Designing a nanobody against an ArnR1-like winged helix-turn-helix protein

Target, an ArnR1-like winged helix-turn-helix domain-containing protein from unclassified Nitrososphaerota: MVHNNATVTDTLAIILASATGKGVSDKEIMSRTHLSYNYLLRYLTVLFQNVLIEYDESTNLLTTSEKGKRLLVTCKEIRKFIH

Starting nanobody, numbered sequentially along its chain: QVQLQESGGGLVMTGGSLRLSCAVSGRTSFILALAWFRQAPGKEREFVSGMEWMRGSTYSADSVKDRFTISRDKTKNTVYLQMNSLKPEDTAVYYCAAKVRYSDESRRSPDIYDYWGQGTQVTVSS

Here is the predicted structure of the unmutated complex.
């Protein structure tokens, strides 16, 4: 579980991890991250612009891209070396 | 990366109705909102109606909120502006615009919209 002092990078990783597989709704991400909708949109701007996450209009789900999955693996490895 | 193409403009009598379409193509997965703006000759571009992309919430200028309705067909990637009870003062070029970045600025400001269509002319005659 992310601590209260989570960085922007930690929050991005939680979002990416939450949206793997079939994806998740914005409400589910908000529940897991404790973000307001507007703060979620700030993170989604970064994730969309870097093609790390995608929004599927037919299902209303956010789904982590293949690029996002690779980044998530890298972030997990880096976390092992951070205090 | 987003392309917007308006259609459905034309000449209509006062009291009439018209439906504008905005076809959305390209990379649509990062759109946060889509809005209609209009610009009459000699005036600044003004906000008409908008829709938040993920939640579908709509908002309209007070001058049109009882007459114009924004809607979306997700299967066609198309946003519509249904304009009823048209008046001569509704004569303008109507633009579709897409917002792809979060901003704290007013959602009615054209400055926060990154992508714009070429516009479609609506003329309301007496």
């Amino acid at each position: 579980m992310v601590h209260n002092n989570a960085t922007v990078t930690d929050t991005l990783a939680i979002i990416l991890a939450s949206a793997t597989g079939k994806g998740v709704s914005d409400k589910e991400i908000m529940s897991r991250t404790h973000l307001s909708y507007n703060y979620l949109l700030r993170y989604l701007t970064v994730l969309f612009q870097n093609v790390l996450i995608e929004y599927d209009e037919s299902t209303n789900l956010l789904t982590t891209s293949e690029k996002g999955k690779r980044l998530l693996v890298t972030c997990k490895e880096i976390r092992k070396f951070i205090h | 990366q987003v392309q917007l193409q308006e259609s459905g403009g034309g000449l209509v009598m006062t009291g009439g109705s018209l439906r504008l379409s905005c076809a959305v193509s390209g990379r649509t997965s990062f759109i946060l909102a889509l809005a209609w703006f209009r610009q009459a000759p000699g005036k600044e571009r003004e906000f008409v109606s908008g829709m938040e992309w993920m939640r579908g919430s709509t908002y309209s200028a007070d001058s049109v909120k009882d007459r114009f309705t924004i809607s979306r067909d997700k299967t066609k990637n198309t946003v519509y502006l249904q304009m009823n009870s048209l008046k001569p003062e509704d004569t303008a070029v109507y633009y579709c615009a897409a917002k792809v970045r979060y901003s704290d600025e007013s959602r009615r400001s054209p400055d926060i919209y990154d992508y714009w269509g070429q516009g479609t002319q609506v003329t309301v005659s007496s």

All structures and binding outcomes here are computed predictions, with no experiment behind them.

1. How would swapping binder leucine 32 to threonine and valine 100 to isoleucine change engagement with the target? In the template (the best design so far, here the starting one), Leu32 in CDR1 rests on target Phe48, and Val100 in CDR3 grazes target Thr45 and Gln49. Prediction: Engagement weakens greatly. No reliable binding pose emerges. Small, polar threonine may cover Phe48 poorly, though either swap could be responsible.

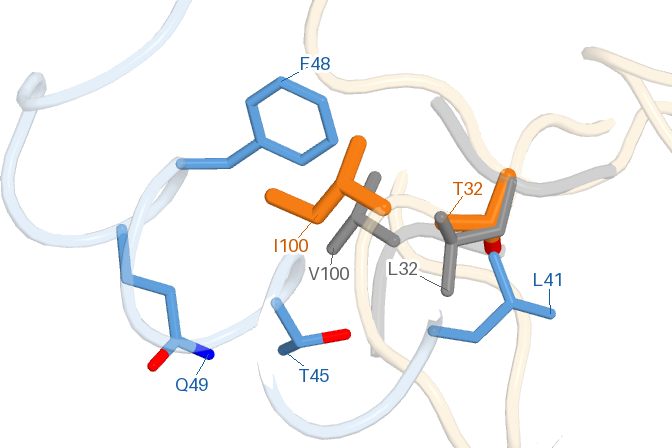
Leucine 32 to threonine and valine 100 to isoleucine, with old side chains gray, new ones orange, and target Leu41, Thr45, Phe48 and Gln49 blue. Here and below, any dashes link polar atoms that lie close in one sampled model; only those that persist from model to model count as bonds in the text.

2. True or false: swapping phenylalanine 30 to isoleucine and tyrosine 102 to asparagine would improve on the template. Phe30 in CDR1 lies against target Phe48. Tyr102 in CDR3 contacts target Asn38, Leu41 and Arg42, and its backbone hydrogen-bonds to Thr45. Prediction: False, the variant underperforms. Its placement on the target is uncertain. Removing two aromatic rings may sacrifice broad packing surfaces, but their effects cannot be separated.

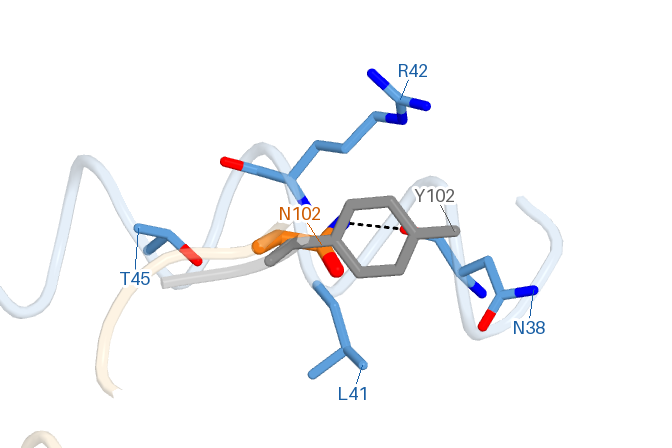
Tyrosine 102 to asparagine, with target Asn38, Leu41, Arg42 and Thr45.

3. What is the net effect on binding of swapping threonine 28 to arginine? This CDR1 threonine only brushes target Glu57. Prediction: Essentially no net effect, so the template stays. Arg28 finds no stable partner. Binder Met54 gains contact with target Asp26, while binder Leu32 and Arg101 lose their packing on target Phe48 and Thr45, shifts that may roughly cancel.

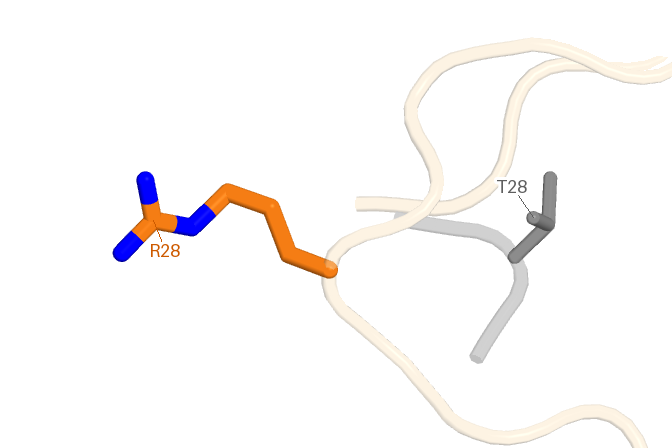
Threonine 28 to arginine, with the old binder laid onto the new pose and no target residue near enough to draw.

4. Could swapping glutamate 52 to threonine and aspartate 104 to tyrosine cost the binder some grip? Glu52 in CDR2 skims target Tyr37, and Asp104 in CDR3 forms a salt bridge with target Arg42. Prediction: Yes, the grip loosens sharply. The variant has no dependable pose. Neutral tyrosine cannot replace a salt bridge, which is a plausible cause, although the swap at 52 may contribute.

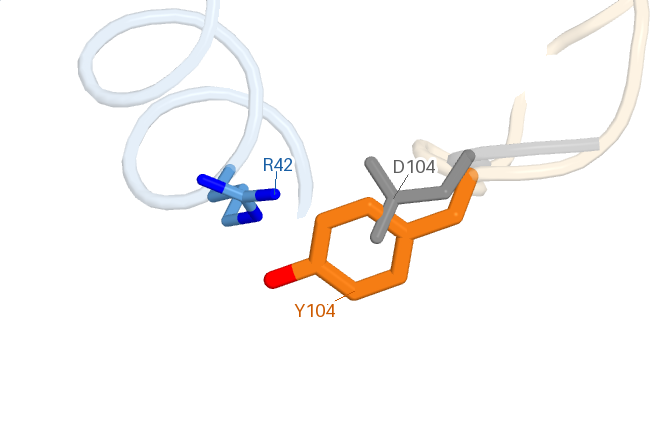
Aspartate 104 to tyrosine beside target Arg42, with the variant laid onto the template's pose.

5. What happens to recognition of the target on swapping threonine 28 to arginine, phenylalanine 30 to asparagine, arginine 55 to glutamine and arginine 101 to asparagine? In CDR1, Thr28 brushes target Glu57 and Phe30 rests on target Phe48. Arg55 in CDR2 makes a salt bridge to target Asp26 and leans on Tyr37, while Arg101 in CDR3 contacts target Thr45. Prediction: Recognition improves greatly, and this variant becomes the template. Arg28 still only brushes Glu57, Asn30 stays on Phe48, and Gln55 keeps Tyr37 while hydrogen-bonding to Asp26. Asn101 retains Thr45 and adds a hydrogen bond to target Gln49. Among unchanged binder residues, Arg27 gains a salt bridge to target Glu54, and Ser29 hydrogen-bonds to Glu54 and pairs backbone to backbone with target Tyr55. CDR1 seems better seated along this target strand, but no single swap can take the credit.

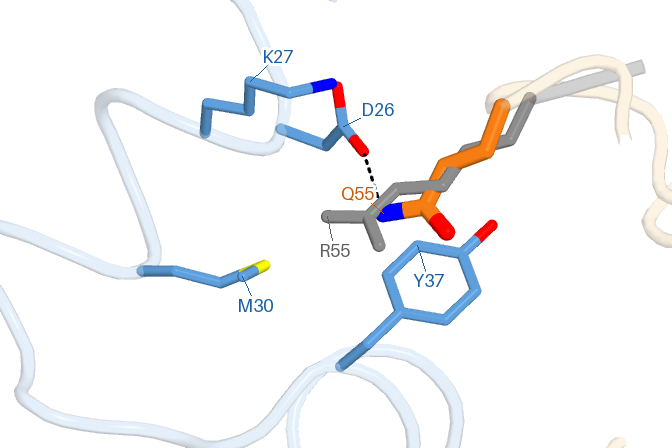
Arginine 55 to glutamine, with target Asp26, Lys27, Met30 and Tyr37.

6. How would swapping serine 29 to tyrosine change engagement? This CDR1 serine sits against target Glu54, hydrogen-bonds to it, and makes the backbone pairing with target Tyr55. Prediction: Engagement weakens greatly. The binder cannot be placed with confidence. Backbone pairing requires a close approach, so the site probably suits a side chain that is both small and able to hydrogen-bond.

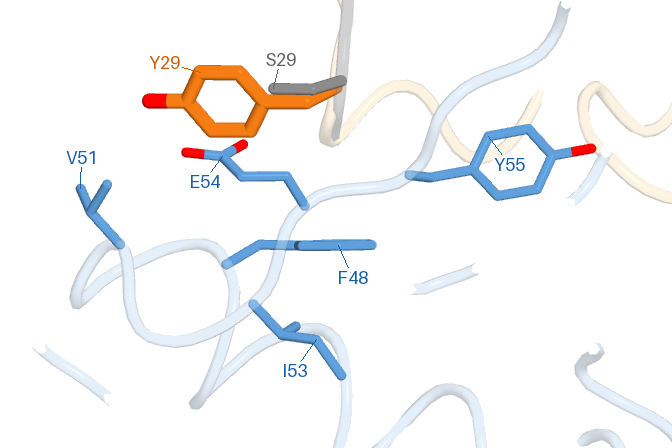
Serine 29 to tyrosine, laid onto the template's pose, with target Phe48, Val51, Ile53, Glu54 and Tyr55.

7. True or false: swapping asparagine 30 to phenylalanine, tryptophan 53 to isoleucine, glutamine 55 to arginine and isoleucine 112 to valine would beat the template. Binder Asn30 contacts target Phe48. In CDR2, Trp53 lies on target Tyr55 and Glu57, hydrogen-bonding to the latter, and Gln55 engages target Asp26 and Tyr37. Ile112 in CDR3 has no lasting contact. Prediction: False, the variant underperforms. Phe30 reaches both Phe48 and Tyr55, Arg55 restores the Asp26 salt bridge, and framework Arg72 gains one with Glu57. However, Ile53 hardly reaches its partners, binder Arg27 loses its links to target Glu54 and the Phe48 backbone, and binder Ser29 loses its Glu54 hydrogen bond. The new salt bridges apparently fail to repay these losses.

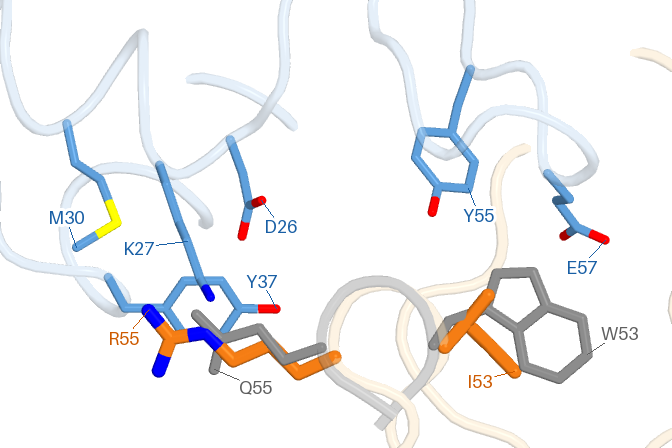
Glutamine 55 to arginine and tryptophan 53 to isoleucine, with target Asp26, Lys27, Met30, Tyr37, Tyr55 and Glu57.

8. What is the net effect of swapping aspartate 104 to glutamine? This CDR3 aspartate pairs with Arg42 on a target helix. Prediction: A large net loss in binding. Gln104 makes only glancing contact with Arg42. Farther away, binder Arg27 and Ser29 lose their bonds to target Glu54, and binder Glu52 loses a hydrogen bond to target Tyr37. Because this swap comes alone, it suggests that the negative charge helps hold the whole interface in position.

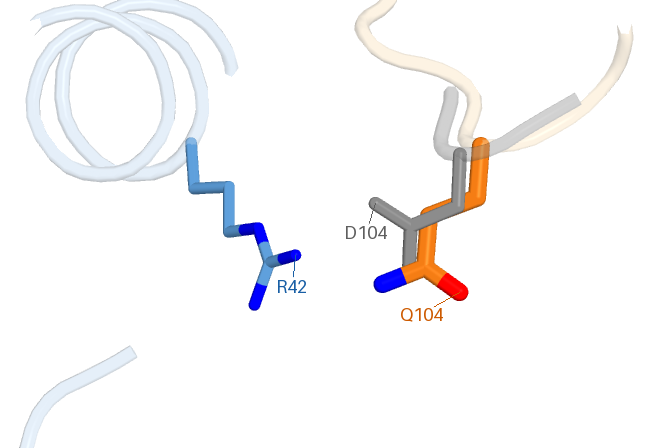
Aspartate 104 to glutamine, with target Arg42.

9. Could swapping serine 29 to lysine and glutamate 52 to tryptophan cost the binder some grip? Binder Ser29 bonds to target Glu54 and Tyr55, while binder Glu52 rests against target Tyr37 and hydrogen-bonds to it. Prediction: Yes, the grip loosens sharply. No trustworthy pose is found. Lysine might seem a natural partner for Glu54, but both swaps add bulk at polar contacts, and either could spoil the fit.

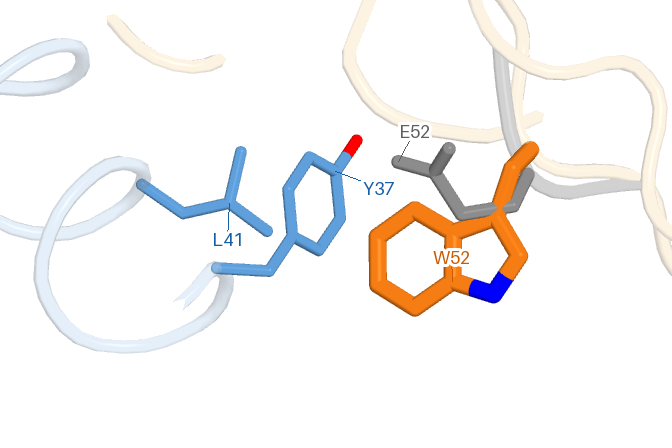
Glutamate 52 to tryptophan, laid onto the template's pose, with target Tyr37 and Leu41.

10. How is recognition affected by swapping arginine 27 to asparagine, leucine 32 to phenylalanine, methionine 54 to asparagine and tyrosine 102 to histidine? In CDR1, Arg27 bonds to target Glu54 and the Phe48 backbone, and Leu32 touches Phe48. Met54 in CDR2 nestles among target Tyr37, Leu44, Tyr55 and Leu62, and binder Tyr102 spans target Asn38, Leu41, Arg42 and Thr45. Prediction: Recognition suffers badly. The pose is too uncertain to read contacts from. Putting polar asparagine into methionine's largely hydrophobic site is one likely cost among several.

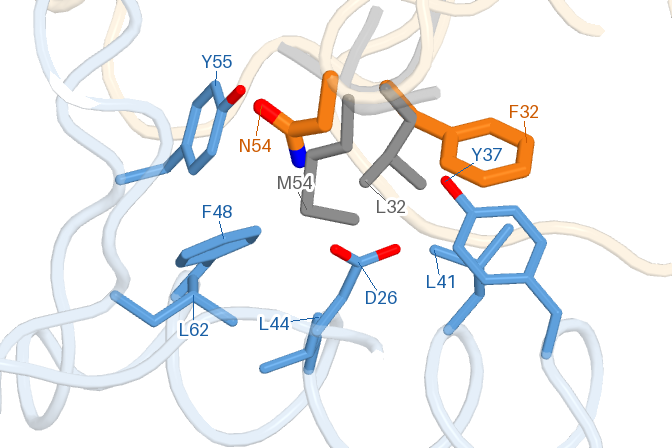
Methionine 54 to asparagine and leucine 32 to phenylalanine, laid onto the template's pose, with target Asp26, Tyr37, Leu41, Leu44, Phe48, Tyr55 and Leu62.

11. How would swapping serine 29 to valine and leucine 32 to phenylalanine change engagement? Binder Ser29 holds target Glu54 and Tyr55, and binder Leu32 meets target Phe48. Prediction: Engagement weakens greatly. Phe32 spreads across target Leu41, Thr45 and Phe48, but Val29 keeps no stable contact. Binder Arg27 loses its bonds, as does binder Glu52 with target Tyr37. Valine's lack of a hydroxyl may unseat CDR1, or the larger ring may shift the binder.

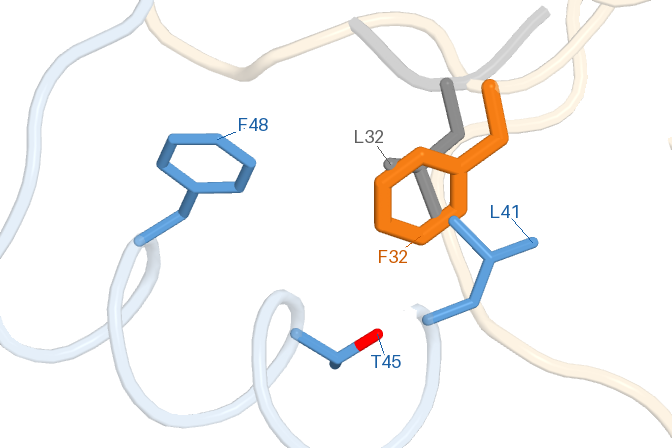
Leucine 32 to phenylalanine, with target Leu41, Thr45 and Phe48.

12. True or false: the glutamate 52 to aspartate variant would outperform the template. This CDR2 glutamate touches and hydrogen-bonds to Tyr37 on a target helix. Prediction: True, it outperforms the template and replaces it. Asp52 makes the same contacts, so these do not explain the gain. The shorter side chain may present the same carboxylate with less flexibility to lose on binding.

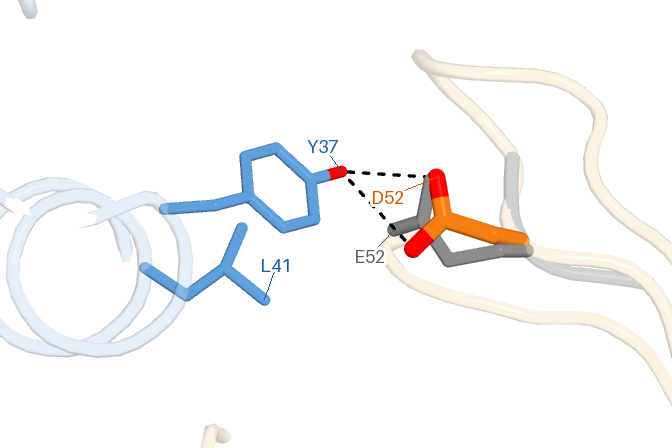
Glutamate 52 to aspartate, with target Tyr37 and Leu41.

13. What is the net effect of swapping serine 57 to threonine? This CDR2 serine has no regular contact with the target. Prediction: No appreciable net effect on binding, and the swap is not kept. Thr57 also finds no partner, so its extra methyl group probably lies outside the interface.

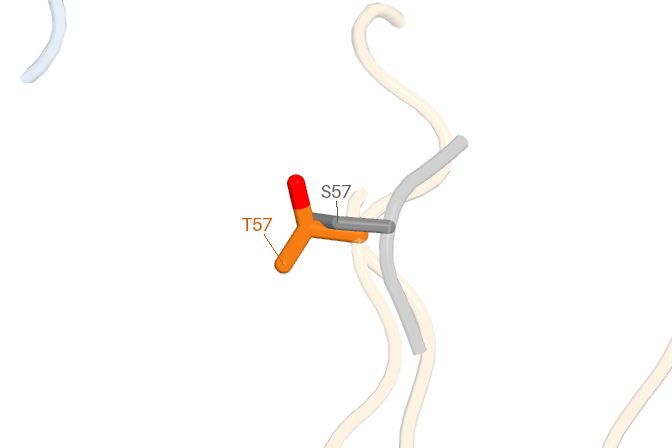
Serine 57 to threonine, with no target residue near enough to draw.

14. Could swapping serine 57 to threonine together with glutamate 105 to arginine cost some grip? Neither Ser57 in CDR2 nor Glu105 in CDR3 consistently touches the target. Prediction: No, the grip stays about as before, and so the template is retained. Neither new residue engages the target, which may be why even a charge reversal next to binder Asp104 is tolerated.

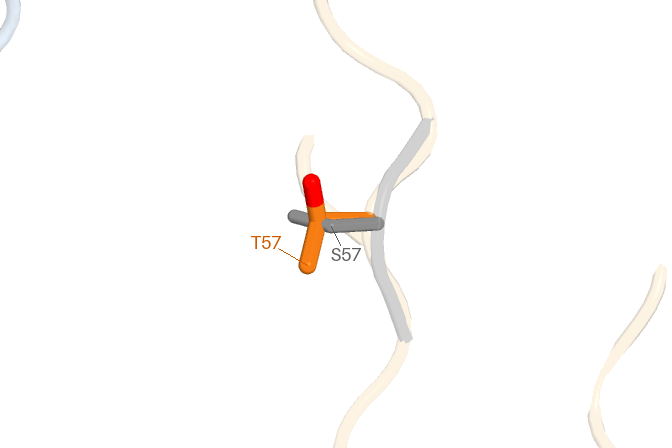
Serine 57 to threonine in this variant, with no target residue close enough to show.

15. What do the swaps leucine 32 to isoleucine and glutamine 55 to tyrosine mean for recognition? Binder Leu32 rests on target Phe48, while binder Gln55 hydrogen-bonds to target Asp26 and lies against Tyr37. Prediction: Recognition suffers badly. The variant settles into no convincing pose. Isoleucine branches nearer the backbone, and tyrosine is bulkier and stiffer than glutamine, so either could be a poor match in shape.

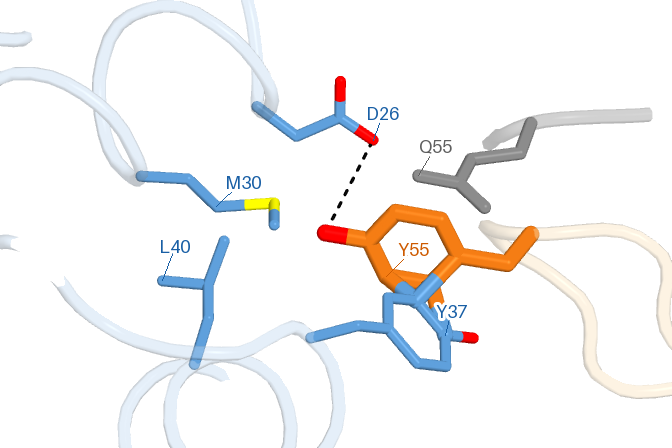
Glutamine 55 to tyrosine, with target Asp26, Met30, Tyr37 and Leu40.

16. How would swapping arginine 28 to phenylalanine, serine 29 to alanine, asparagine 101 to phenylalanine and tyrosine 102 to phenylalanine change engagement? In the current template, Arg28 forms a salt bridge with target Glu57, and Ser29 bonds to target Glu54 and Tyr55. In CDR3, Asn101 engages target Thr45 and Gln49, and Tyr102 covers target Asn38, Leu41, Arg42 and Thr45. Prediction: Engagement weakens greatly. No pose is reliable. Every swap removes a polar group, so lost hydrogen bonds and charge pairing are a reasonable collective explanation.

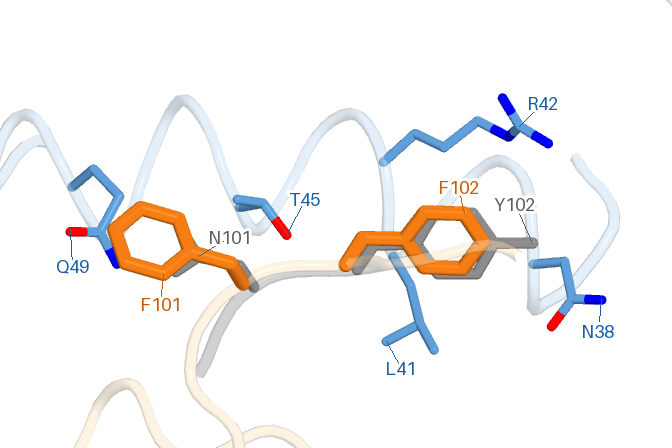
Tyrosine 102 to phenylalanine and asparagine 101 to phenylalanine, with target Asn38, Leu41, Arg42, Thr45 and Gln49.

17. True or false: swapping tyrosine 102 to serine and aspartate 104 to lysine would beat the template. Binder Tyr102 lies across target Asn38, Leu41 and Arg42 with a backbone bond to Thr45, and binder Asp104 pairs with Arg42. Prediction: False, the variant falls far short. Ser102 keeps the backbone bond but packs only against Arg42, and Lys104 brings a positive charge up to that same arginine. Repulsion and reduced packing probably both contribute.

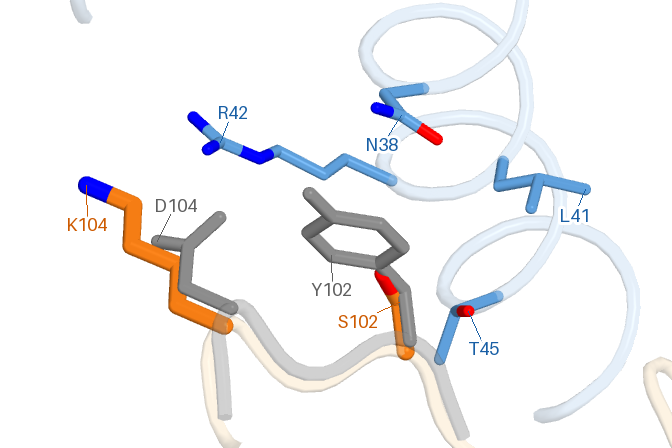
Tyrosine 102 to serine and aspartate 104 to lysine, with target Asn38, Leu41, Arg42 and Thr45.

18. What is the net effect of swapping lysine 99 to glutamine and glutamate 105 to arginine? Neither CDR3 residue has a stable target partner. Prediction: A net gain in binding, and both swaps enter the template. The new residues also lack lasting contacts, although binder Met54 now reaches target Asp26. Since Arg105 makes little difference in variant 14, Gln99 or the combination may act indirectly on loop shape, but the contacts offer no clear explanation.

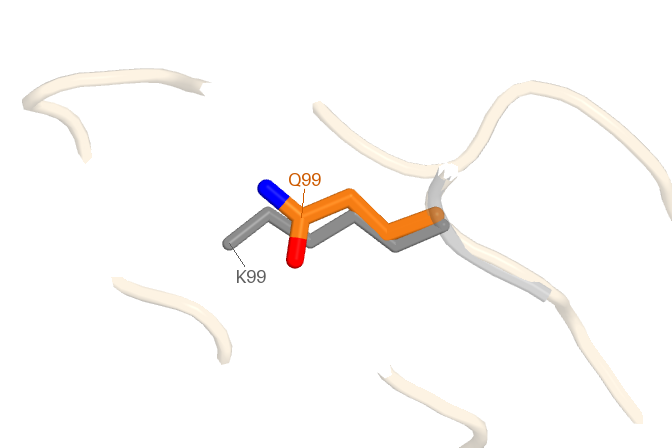
Lysine 99 to glutamine, with no target residue near enough to draw.

19. Could swapping arginine 27 to serine cost the binder some grip? This CDR1 arginine forms a salt bridge with target Glu54 and a hydrogen bond to the backbone of target Phe48. Prediction: Yes, the grip loosens. Ser27 keeps neither link, and binder Ser29 loses its backbone pairing with target Tyr55. The long, charged arginine appears to help pin the loop against the strand.

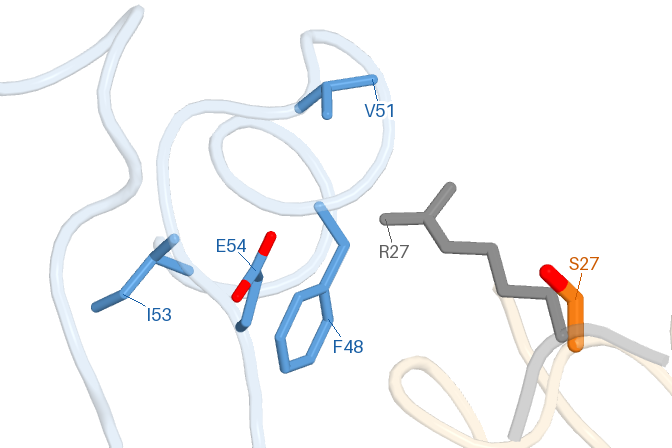
Arginine 27 to serine, with target Phe48, Val51, Ile53 and Glu54.

The best design is variant 18, which has a confidently modelled interface and is predicted to bind far better than the start. It carries Arg28, Asn30, Gln55 and Asn101 from variant 5, Asp52 from variant 12, and its own Gln99 and Arg105.

Final nanobody: QVQLQESGGGLVMTGGSLRLSCAVSGRRSNILALAWFRQAPGKEREFVSGMDWMQGSTYSADSVKDRFTISRDKTKNTVYLQMNSLKPEDTAVYYCAAQVNYSDRSRRSPDIYDYWGQGTQVTVSS

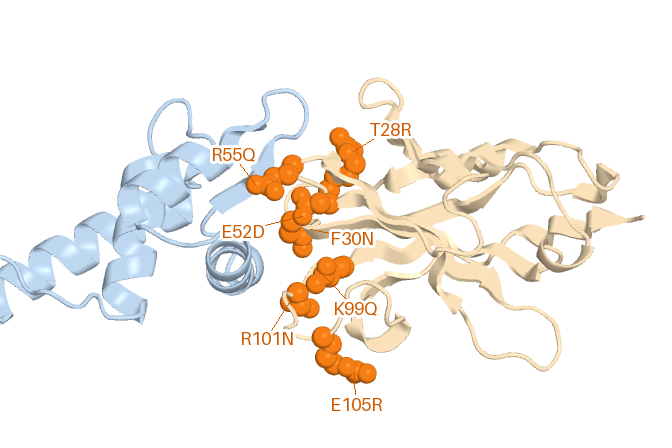
The whole final complex, with the target pale blue, the binder pale orange, and side chains that differ from the start as orange spheres.

For this target, the predictions favor a CDR1 held along the strand around target Glu54 and Tyr55. That calls for a long, positive side chain at binder position 27 and a small hydrogen-bonding serine at 29. Against the target's helical surface, they favor short acidic side chains: binder Asp104 for target Arg42, and binder Asp52 for target Tyr37. Single swaps support each of these choices.

The other preferences rest on modelled contacts and combined swaps, so they are less certain. Hydrophobic or aromatic packing comes from binder Leu32 on target Phe48, Trp53 on target Tyr55, Met54 among target Tyr37, Leu44, Tyr55 and Leu62, and Tyr102 across target Asn38, Leu41 and Arg42. Binder amides Gln55 and Asn101 suit target Asp26 and Gln49, while binder Arg28 pairs with target Glu57.

The predictions argue against bulk at binder position 29, a short neutral residue at 27, and removing the negative charge at 104. They also disfavor extra packing or salt bridges gained at the expense of the bonds that hold CDR1 to the target strand.